The target is an inositol monophosphatase family protein from Lactobacillales.

Target sequence: MNINQLDQEVKSWFPEIKALIQENTSYKTKEKRDFRDLATEIDIAVQELIEDHIEQLPGQHTIIGEETYGQTKVDPKASHLWIIDPIDGTANFVKQKENYATMVTYFSHGQAKLAYIYDIFRDELYSASLGDGVYCNGKRLEPVADLSLRDSLIGISPQHNIKRDYFYYIAENAFDIRNCGCSSLDGISVIKGQYGAFVNPGGGPWDYAPFILMAQEMGLHFSNFSNQMPDYTRPSNFIIASPACFNELEPLIQSYTDTGNYSI

Starting nanobody, numbered sequentially along the chain: QLQLVESGGGLVQPGGSLRLSCEASGFKSSFGFRYWYRQAPGKQRELVAFIPTRSFIGYADSVKGRFTISRDNAKNTVYLQMNSLRPEDTAIYYCAKYDVVDLELEEYWGKGTPVTVSS

The two are predicted to dock like this:
Amino acid sequence: MNINQLDQEVKSWFPEIKALIQENTSYKTKEKRDFRDLATEIDIAVQELIEDHIEQLPGQHTIIGEETYGQTKVDPKASHLWIIDPIDGTANFVKQKENYATMVTYFSHGQAKLAYIYDIFRDELYSASLGDGVYCNGKRLEPVADLSLRDSLIGISPQHNIKRDYFYYIAENAFDIRNCGCSSLDGISVIKGQYGAFVNPGGGPWDYAPFILMAQEMGLHFSNFSNQMPDYTRPSNFIIASPACFNELEPLIQSYTDTGNYSI
Amino acid sequence: QLQLVESGGGLVQPGGSLRLSCEASGFKSSFGFRYWYRQAPGKQRELVAFIPTRSFIGYADSVKGRFTISRDNAKNTVYLQMNSLRPEDTAIYYCAKYDVVDLELEEYWGKGTPVTVSS
């Protein structure tokens, strides 16, 4: 199966994911279930749906998912490696019923080849193939303006590890700050040119893997806080940014790393 | 060709058991959304049980505790184990499956297998 065929295969999973969430939410609401319990069941069900499809593919496939992380040793240079997050933004799913997403990233021999972020509530599929740019529902995203920090919205993850001084500096020097409660959709806002940067003090591989490819395809910066490519099989802090925003933010996030205050 | 084939229906006494099977063939995926419906004479078709994934399962209130849905992905088959059968369970039982065509869900149905619960 070539990469274009694999891309079409993966794209066919997302209508099923939407239907799974919509039908099961309606059915389980009739059963008077707590939404926290429903979120857990749906998270597992979406992961199973994706895993079952991958297992039908030819060849040997390795999967890293939030629900199975740490259970098996993973070769980052495997012929077929998948990193999945079935539902990012589960607090939003429980409390807001929007701003939650599914993420899928495919690597072959250590290289990111396909990336997907599905905004389920909005039915917006963001997809990237290596060398072909980034698309939303089949429409190619336009080049992103390289705005300064002062002229940019800056996404900040509110992890307990983010230092007050970092938040204060960004809030005083950006146009404004943002956090939608869903790292994948805050990161997509950088990919779309709506934010100048998204700064996340910590996440698993499933929180950042799609941006390894998507940032590259859009000419944007992606790295950990030490300006290195993270080992995408392990947790890391990360930044997605325009070149101008990264240059202005780099001294700050480097200081964060130098103190050793972050660990997952 | 895309095909859903039900089997295992028949005549059974009240309190008895039957195991229905639904084998899918020709579909791209052996997984996906699988449903059991039934239609009694003069009534609307109603959902009985569904199993969209390995661990996510639902039942109609009228069959809860008596019927069990399960799946065998290697055989591309779903089952409905029906225990403690009652005359009101008499119906034609249909299985259904969704598949994705041109990024849209399409619904497929079997021809049905009759179940009669009678003395």

All structures, and every judgement of whether an edit strengthens, weakens or preserves binding, are computed rather than measured.

## Step 1

According to the model, T53N+G58D likely diminishes binding greatly. In the binder's CDR2, Thr53 rests against target Leu20, Ala45 and Glu48 and hydrogen-bonds to Glu48, while Gly58 grazes target Tyr27. The variant cannot be placed reliably on the target, and neither edit can be blamed alone. The starting design is kept.

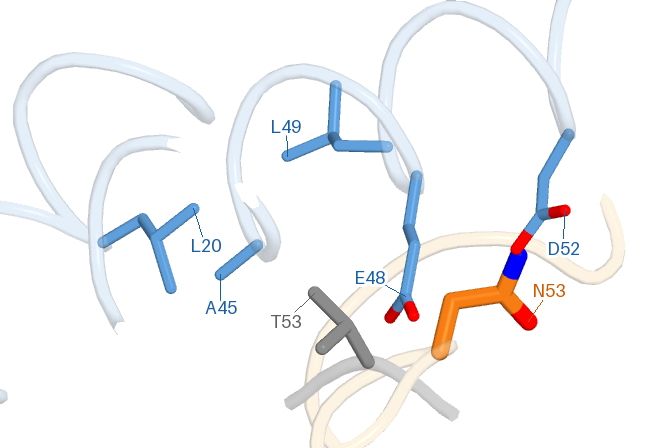
T53N near target Leu20, Ala45 and Glu48, with the variant laid onto the earlier pose, the old side chain gray, the new one orange and target residues blue. Here and below, any dashes link polar atoms that lie close in one sampled model; the discussion ignores those that don't recur across predictions.

## Step 2

Carrying V100T, the modelled complex appears about as stable as the best design so far. Binder Val100, in CDR3, lies against target Ser12, Pro15 and Glu16. The similarly sized threonine adds a hydrogen bond to the Ser12 backbone but gives up Glu16, possibly an even trade. The edit is not kept.

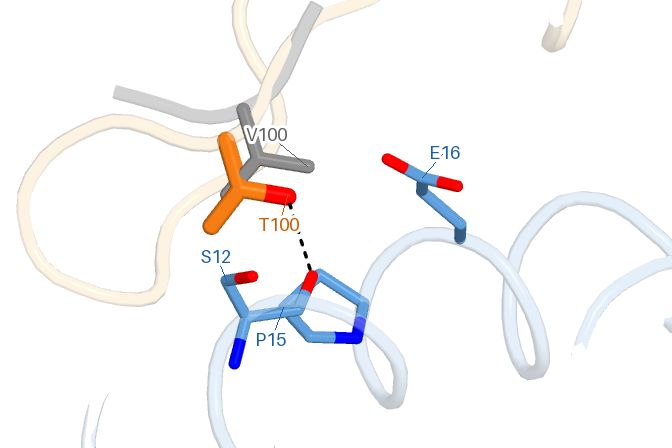
V100T beside target Ser12, Pro15 and Glu16.

## Step 3

Given P52I, the variant is expected to bind far better than the best design so far. Binder Pro52, in CDR2, contacts target Leu20, and isoleucine reaches Glu23 as well. Binder Arg54 and Arg71 gain salt bridges to target Glu48 and Asp52, respectively, while binder Phe56 exchanges target Lys28, Glu41 and Ala45 for Glu23. A larger hydrophobic side chain and a freer backbone may seat the loop better. The edit is carried forward.

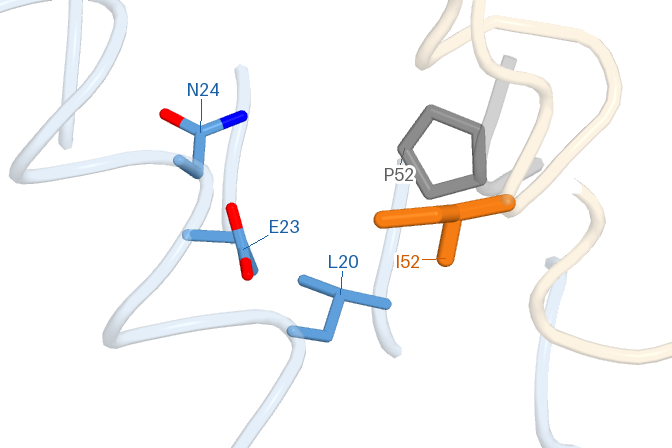
P52I beside target Leu20, Glu23 and Asn24.

## Step 4

The computed verdict on F31H+T53K is strongly detrimental. Beforehand, binder Phe31 in CDR1 covers target Asp52, His53 and Gln56, and binder Thr53 sits against target Ala45 and Leu49 while hydrogen-bonding to Glu48. No trustworthy arrangement emerges for the variant. Lysine may be too long for this site despite the acidic surroundings, but the more polar histidine could also be responsible. Both edits are dropped.

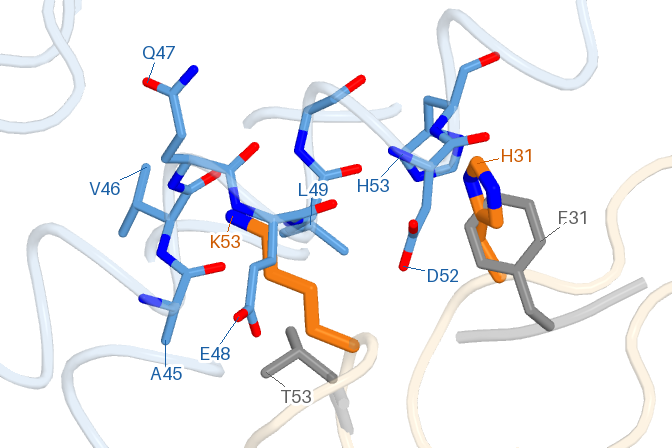
F31H+T53K laid onto the earlier pose, with target Ala45 through His53.

## Step 5

In the D99E+V100T variant, predicted binding is stronger than in the best design so far. Binder Asp99, in CDR3, puts a negative charge near target Glu16, whereas glutamate makes no lasting contact. Binder Thr100 again hydrogen-bonds to the backbone of target Ser12, and binder Phe33 and Phe56 pick up target Leu49 and Ala45, respectively. Since V100T alone changes little in step 2, relief of charge repulsion is a plausible reason, although D99E is not tested alone. Both edits are kept.

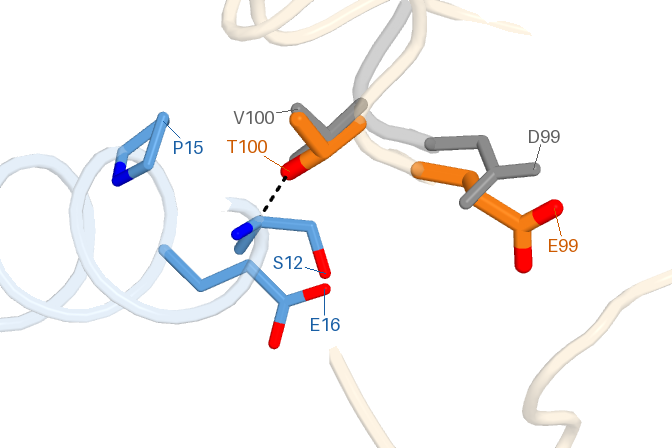
D99E+V100T beside target Ser12, Pro15 and Glu16.

## Step 6

The model indicates that Y98K likely enhances binding. At this stage binder Tyr98, in CDR3, only brushes target Glu23. Lysine forms a salt bridge with that glutamate, and binder Tyr35 now leans on it and hydrogen-bonds to it. Pairing the carboxylate with a positive charge probably explains the gain. The edit is carried forward.

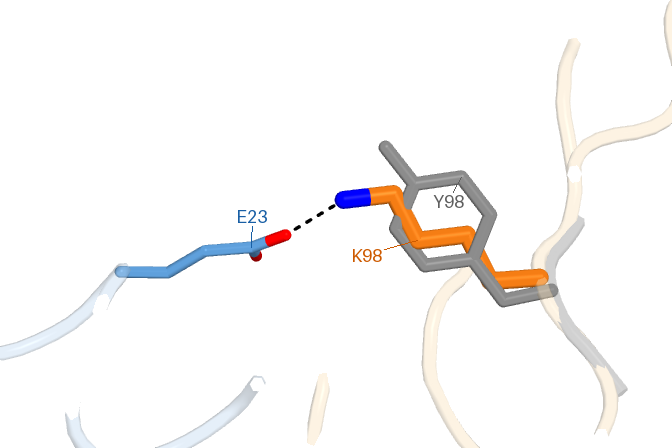
Y98K beside target Glu23.

## Step 7

With F33P+R54K, the modelled complex appears far less stable than the best design so far. Binder Phe33, in CDR1, spans target Glu16, Ala19, Leu20 and Leu49, and proline holds none of them. In CDR2, binder Lys54 still touches target Glu48 but lacks arginine's salt bridges to Glu48, Glu51 and Asp52. The bridge from binder Arg71 also goes. Lost aromatic packing and lost charge pairing may both contribute, and neither edit is kept.

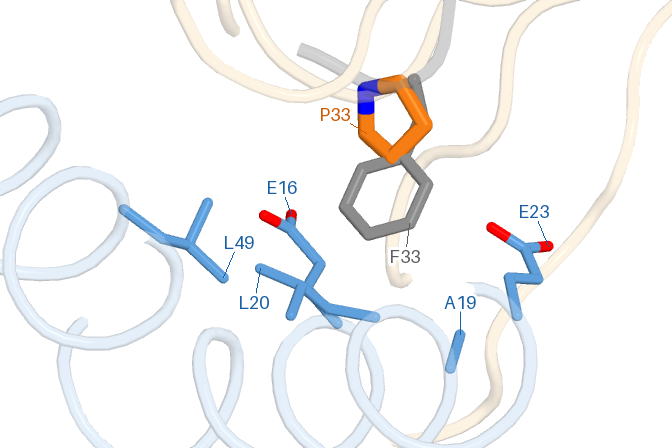
F33P beside target Glu16, Ala19, Leu20, Glu23 and Leu49.

## Step 8

Given G58L, the variant is expected to roughly equal the best design so far in binding. Where glycine hardly reaches target Tyr27, the CDR2 leucine settles against Tyr27 and Lys28, and binder Leu47 also meets Tyr27. The added contact brings no evident benefit, which suggests that more packing here is worth little. Glycine stays.

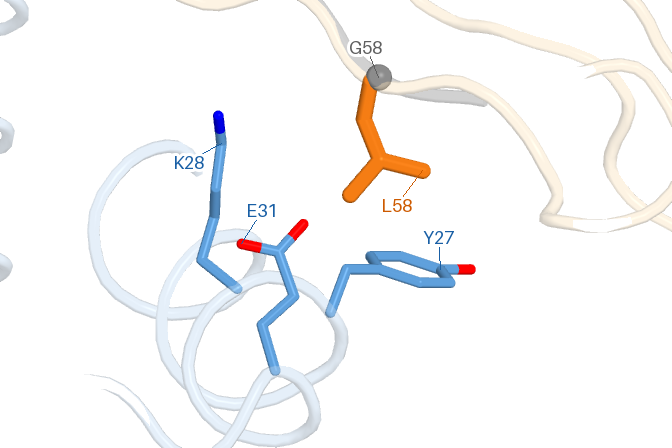
G58L beside target Tyr27, Lys28 and Glu31.

## Step 9

For K98N, the computed verdict is detrimental. The shorter, neutral asparagine loses the salt bridge to target Glu23 and finds no stable partner. Binder Phe33 and Leu105 also let go of target Leu49 and Glu16, respectively. Together with step 6, this suggests that a long, positive side chain suits this CDR3 position. Lysine stays.

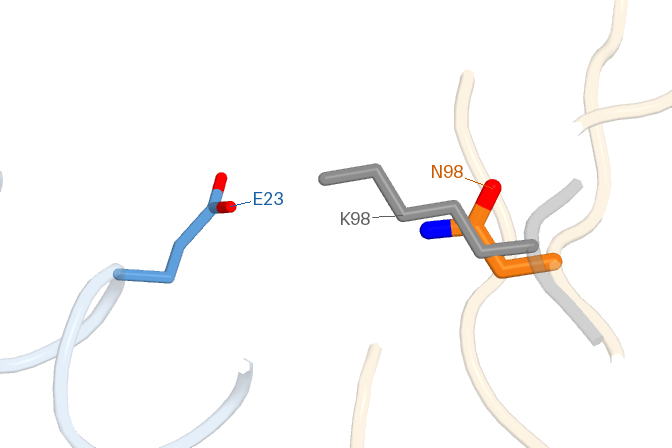
K98N beside target Glu23.

## Step 10

In the F33P+I52Y variant, predicted binding is weaker than in the best design so far. Proline again removes the contacts of binder Phe33. Binder Tyr52 stays against target Leu20 and hydrogen-bonds to Glu23 and Asn24, but binder Tyr35 and Phe56 no longer press on Glu23. The new polar bonds may be too little to offset the lost packing, though the edits' effects cannot be separated. Both are dropped.

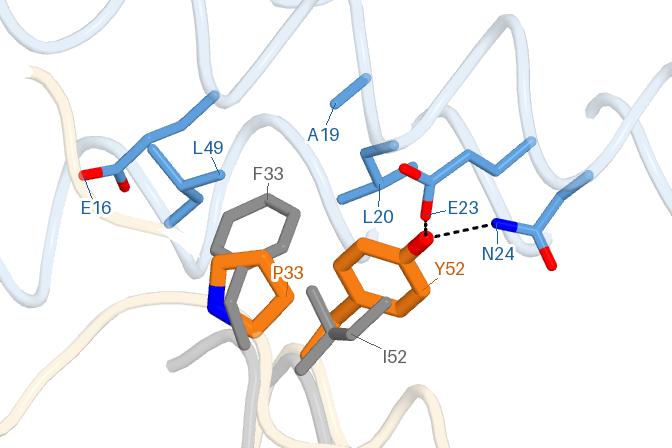
F33P+I52Y beside target Glu16, Ala19, Leu20, Glu23, Asn24 and Leu49.

## Step 11

By the model's account, S29Y+T100V likely improves binding. Binder Ser29, in CDR1, only skims target His53 and Gln56, while tyrosine lies against both and hydrogen-bonds to target Glu9. The restored binder Val100 trades the backbone hydrogen bond for contact with target Glu16. Elsewhere, binder Arg71 loses its salt bridge. Because valine and threonine perform alike in step 2, the tyrosine is the likelier source of the gain, though it is not isolated. Both edits are kept.

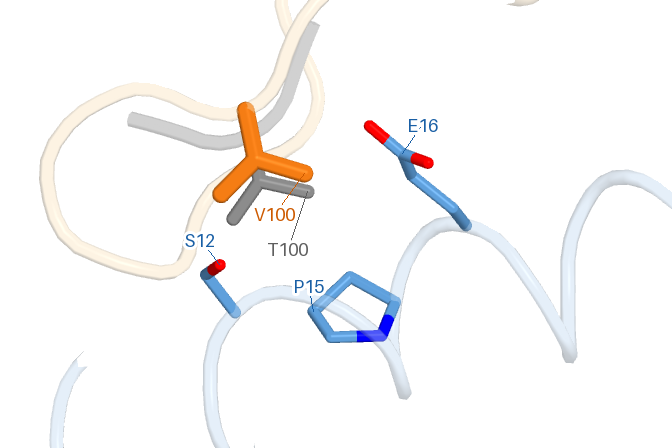
T100V beside target Ser12, Pro15 and Glu16.

## Step 12

Carrying F33Y, the modelled complex appears about as stable as the best design so far. Tyrosine preserves the ring's contacts with target Glu16, Ala19 and Leu20 and adds hydrogen bonds to the backbone of Glu16 and Leu20. However, binder Tyr35, Ile52 and Phe56 lose their packing against target Glu23, which may cancel any benefit. Phenylalanine stays.

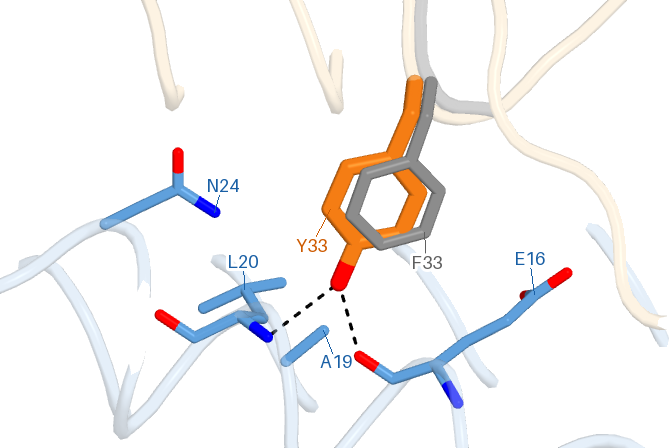
F33Y beside target Glu16, Ala19, Leu20 and Asn24.

## Step 13

Given L105N, the variant is expected to fall short of the best design so far in binding. Binder Leu105, in CDR3, makes only glancing contact with target Pro15, Glu16 and Ala19, and asparagine makes none that persists. Binder Val100 and Leu103 shift their contacts from the target's Lys11 and Ser12 region toward Pro15 and Ala19, so leucine may help indirectly by positioning the loop. The edit is dropped.

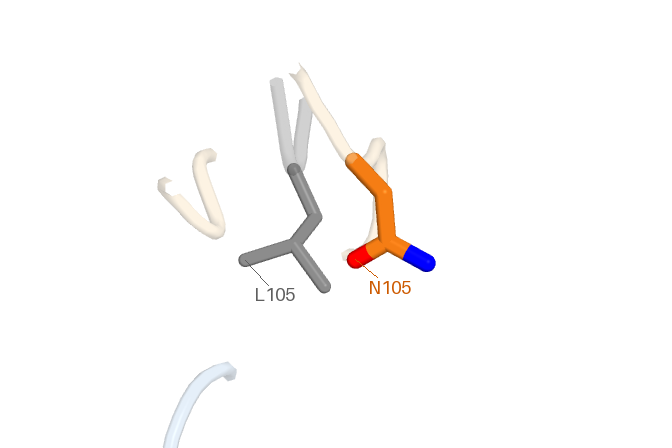
L105N, with the old binder laid onto the new pose and no target residue near enough to draw.

## Step 14

The computed verdict on Y59W is essentially inconsequential. Both tyrosine and tryptophan at this CDR2 position make only faint contact with target Tyr27, so the larger ring seems to find nothing more to cover. Tyrosine stays.

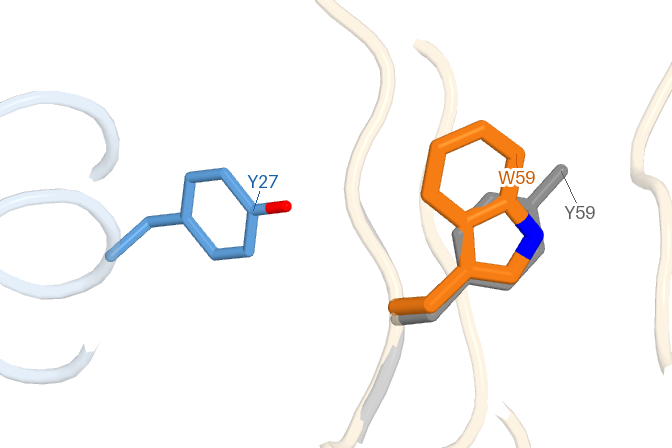
Y59W beside target Tyr27.

## Step 15

In the Y29F+F33P variant, predicted binding is far weaker than in the best design so far. Binder Phe29 keeps target His53 and Gln56 but, lacking a hydroxyl, loses the hydrogen bond to target Glu9. Binder Pro33 again gives up target Glu16, Ala19 and Leu20. Every variant with F33P fares worse, which implicates the proline, although it always comes with another edit. Neither edit is kept.

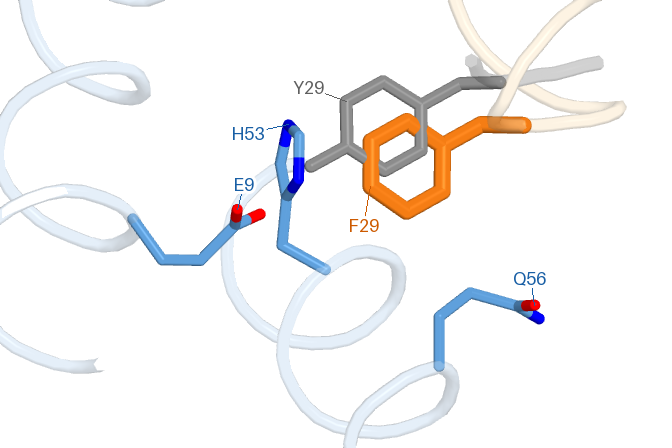
Y29F beside target Glu9, His53 and Gln56.

## The best design and what the target favors

The best design comes from step 11, carries S29Y+P52I+Y98K+D99E, and is predicted to bind far better than the start, with a confidently modelled interface.

Final sequence: QLQLVESGGGLVQPGGSLRLSCEASGFKYSFGFRYWYRQAPGKQRELVAFIITRSFIGYADSVKGRFTISRDNAKNTVYLQMNSLRPEDTAIYYCAKKEVVDLELEEYWGKGTPVTVSS

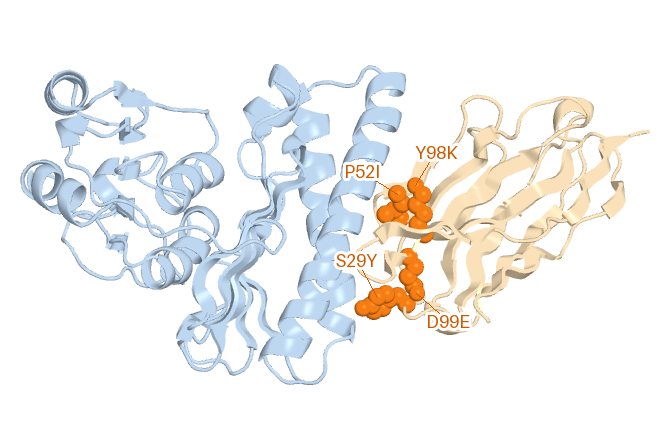
The whole final complex, with the target pale blue, the binder pale orange and side chains that differ from the start as orange spheres.

The predictions favor a binder that covers the nonpolar parts of this acidic, helical surface and offers its carboxylates positive charges or hydrogen bonds. In CDR1, that means aromatic rings: Tyr29 and Phe31 over target His53 and Gln56, and phenylalanine or tyrosine at position 33 over target Glu16, Ala19 and Leu20. Binder Lys28 pairs with target Glu9.

In CDR2, they favor hydrophobic Ile52 alongside Phe56 on target Leu20, with binder Thr53, Arg54 and Ser55 engaging target Glu48. In CDR3, they favor lysine at 98, although its bridge to target Glu23 is not among the final model's steady contacts. They also favor valine or threonine at 100, leucine at 105 and, less certainly, glutamate over aspartate at 99.

The predictions argue against proline at binder position 33 or 52 and asparagine at 98 or 105. Replacing binder Phe31, Thr53 or Arg54, or placing aspartate at 58, looks risky, though that evidence comes only from paired edits. Extra hydrophobic bulk at binder position 58 or 59 brings no predicted gain.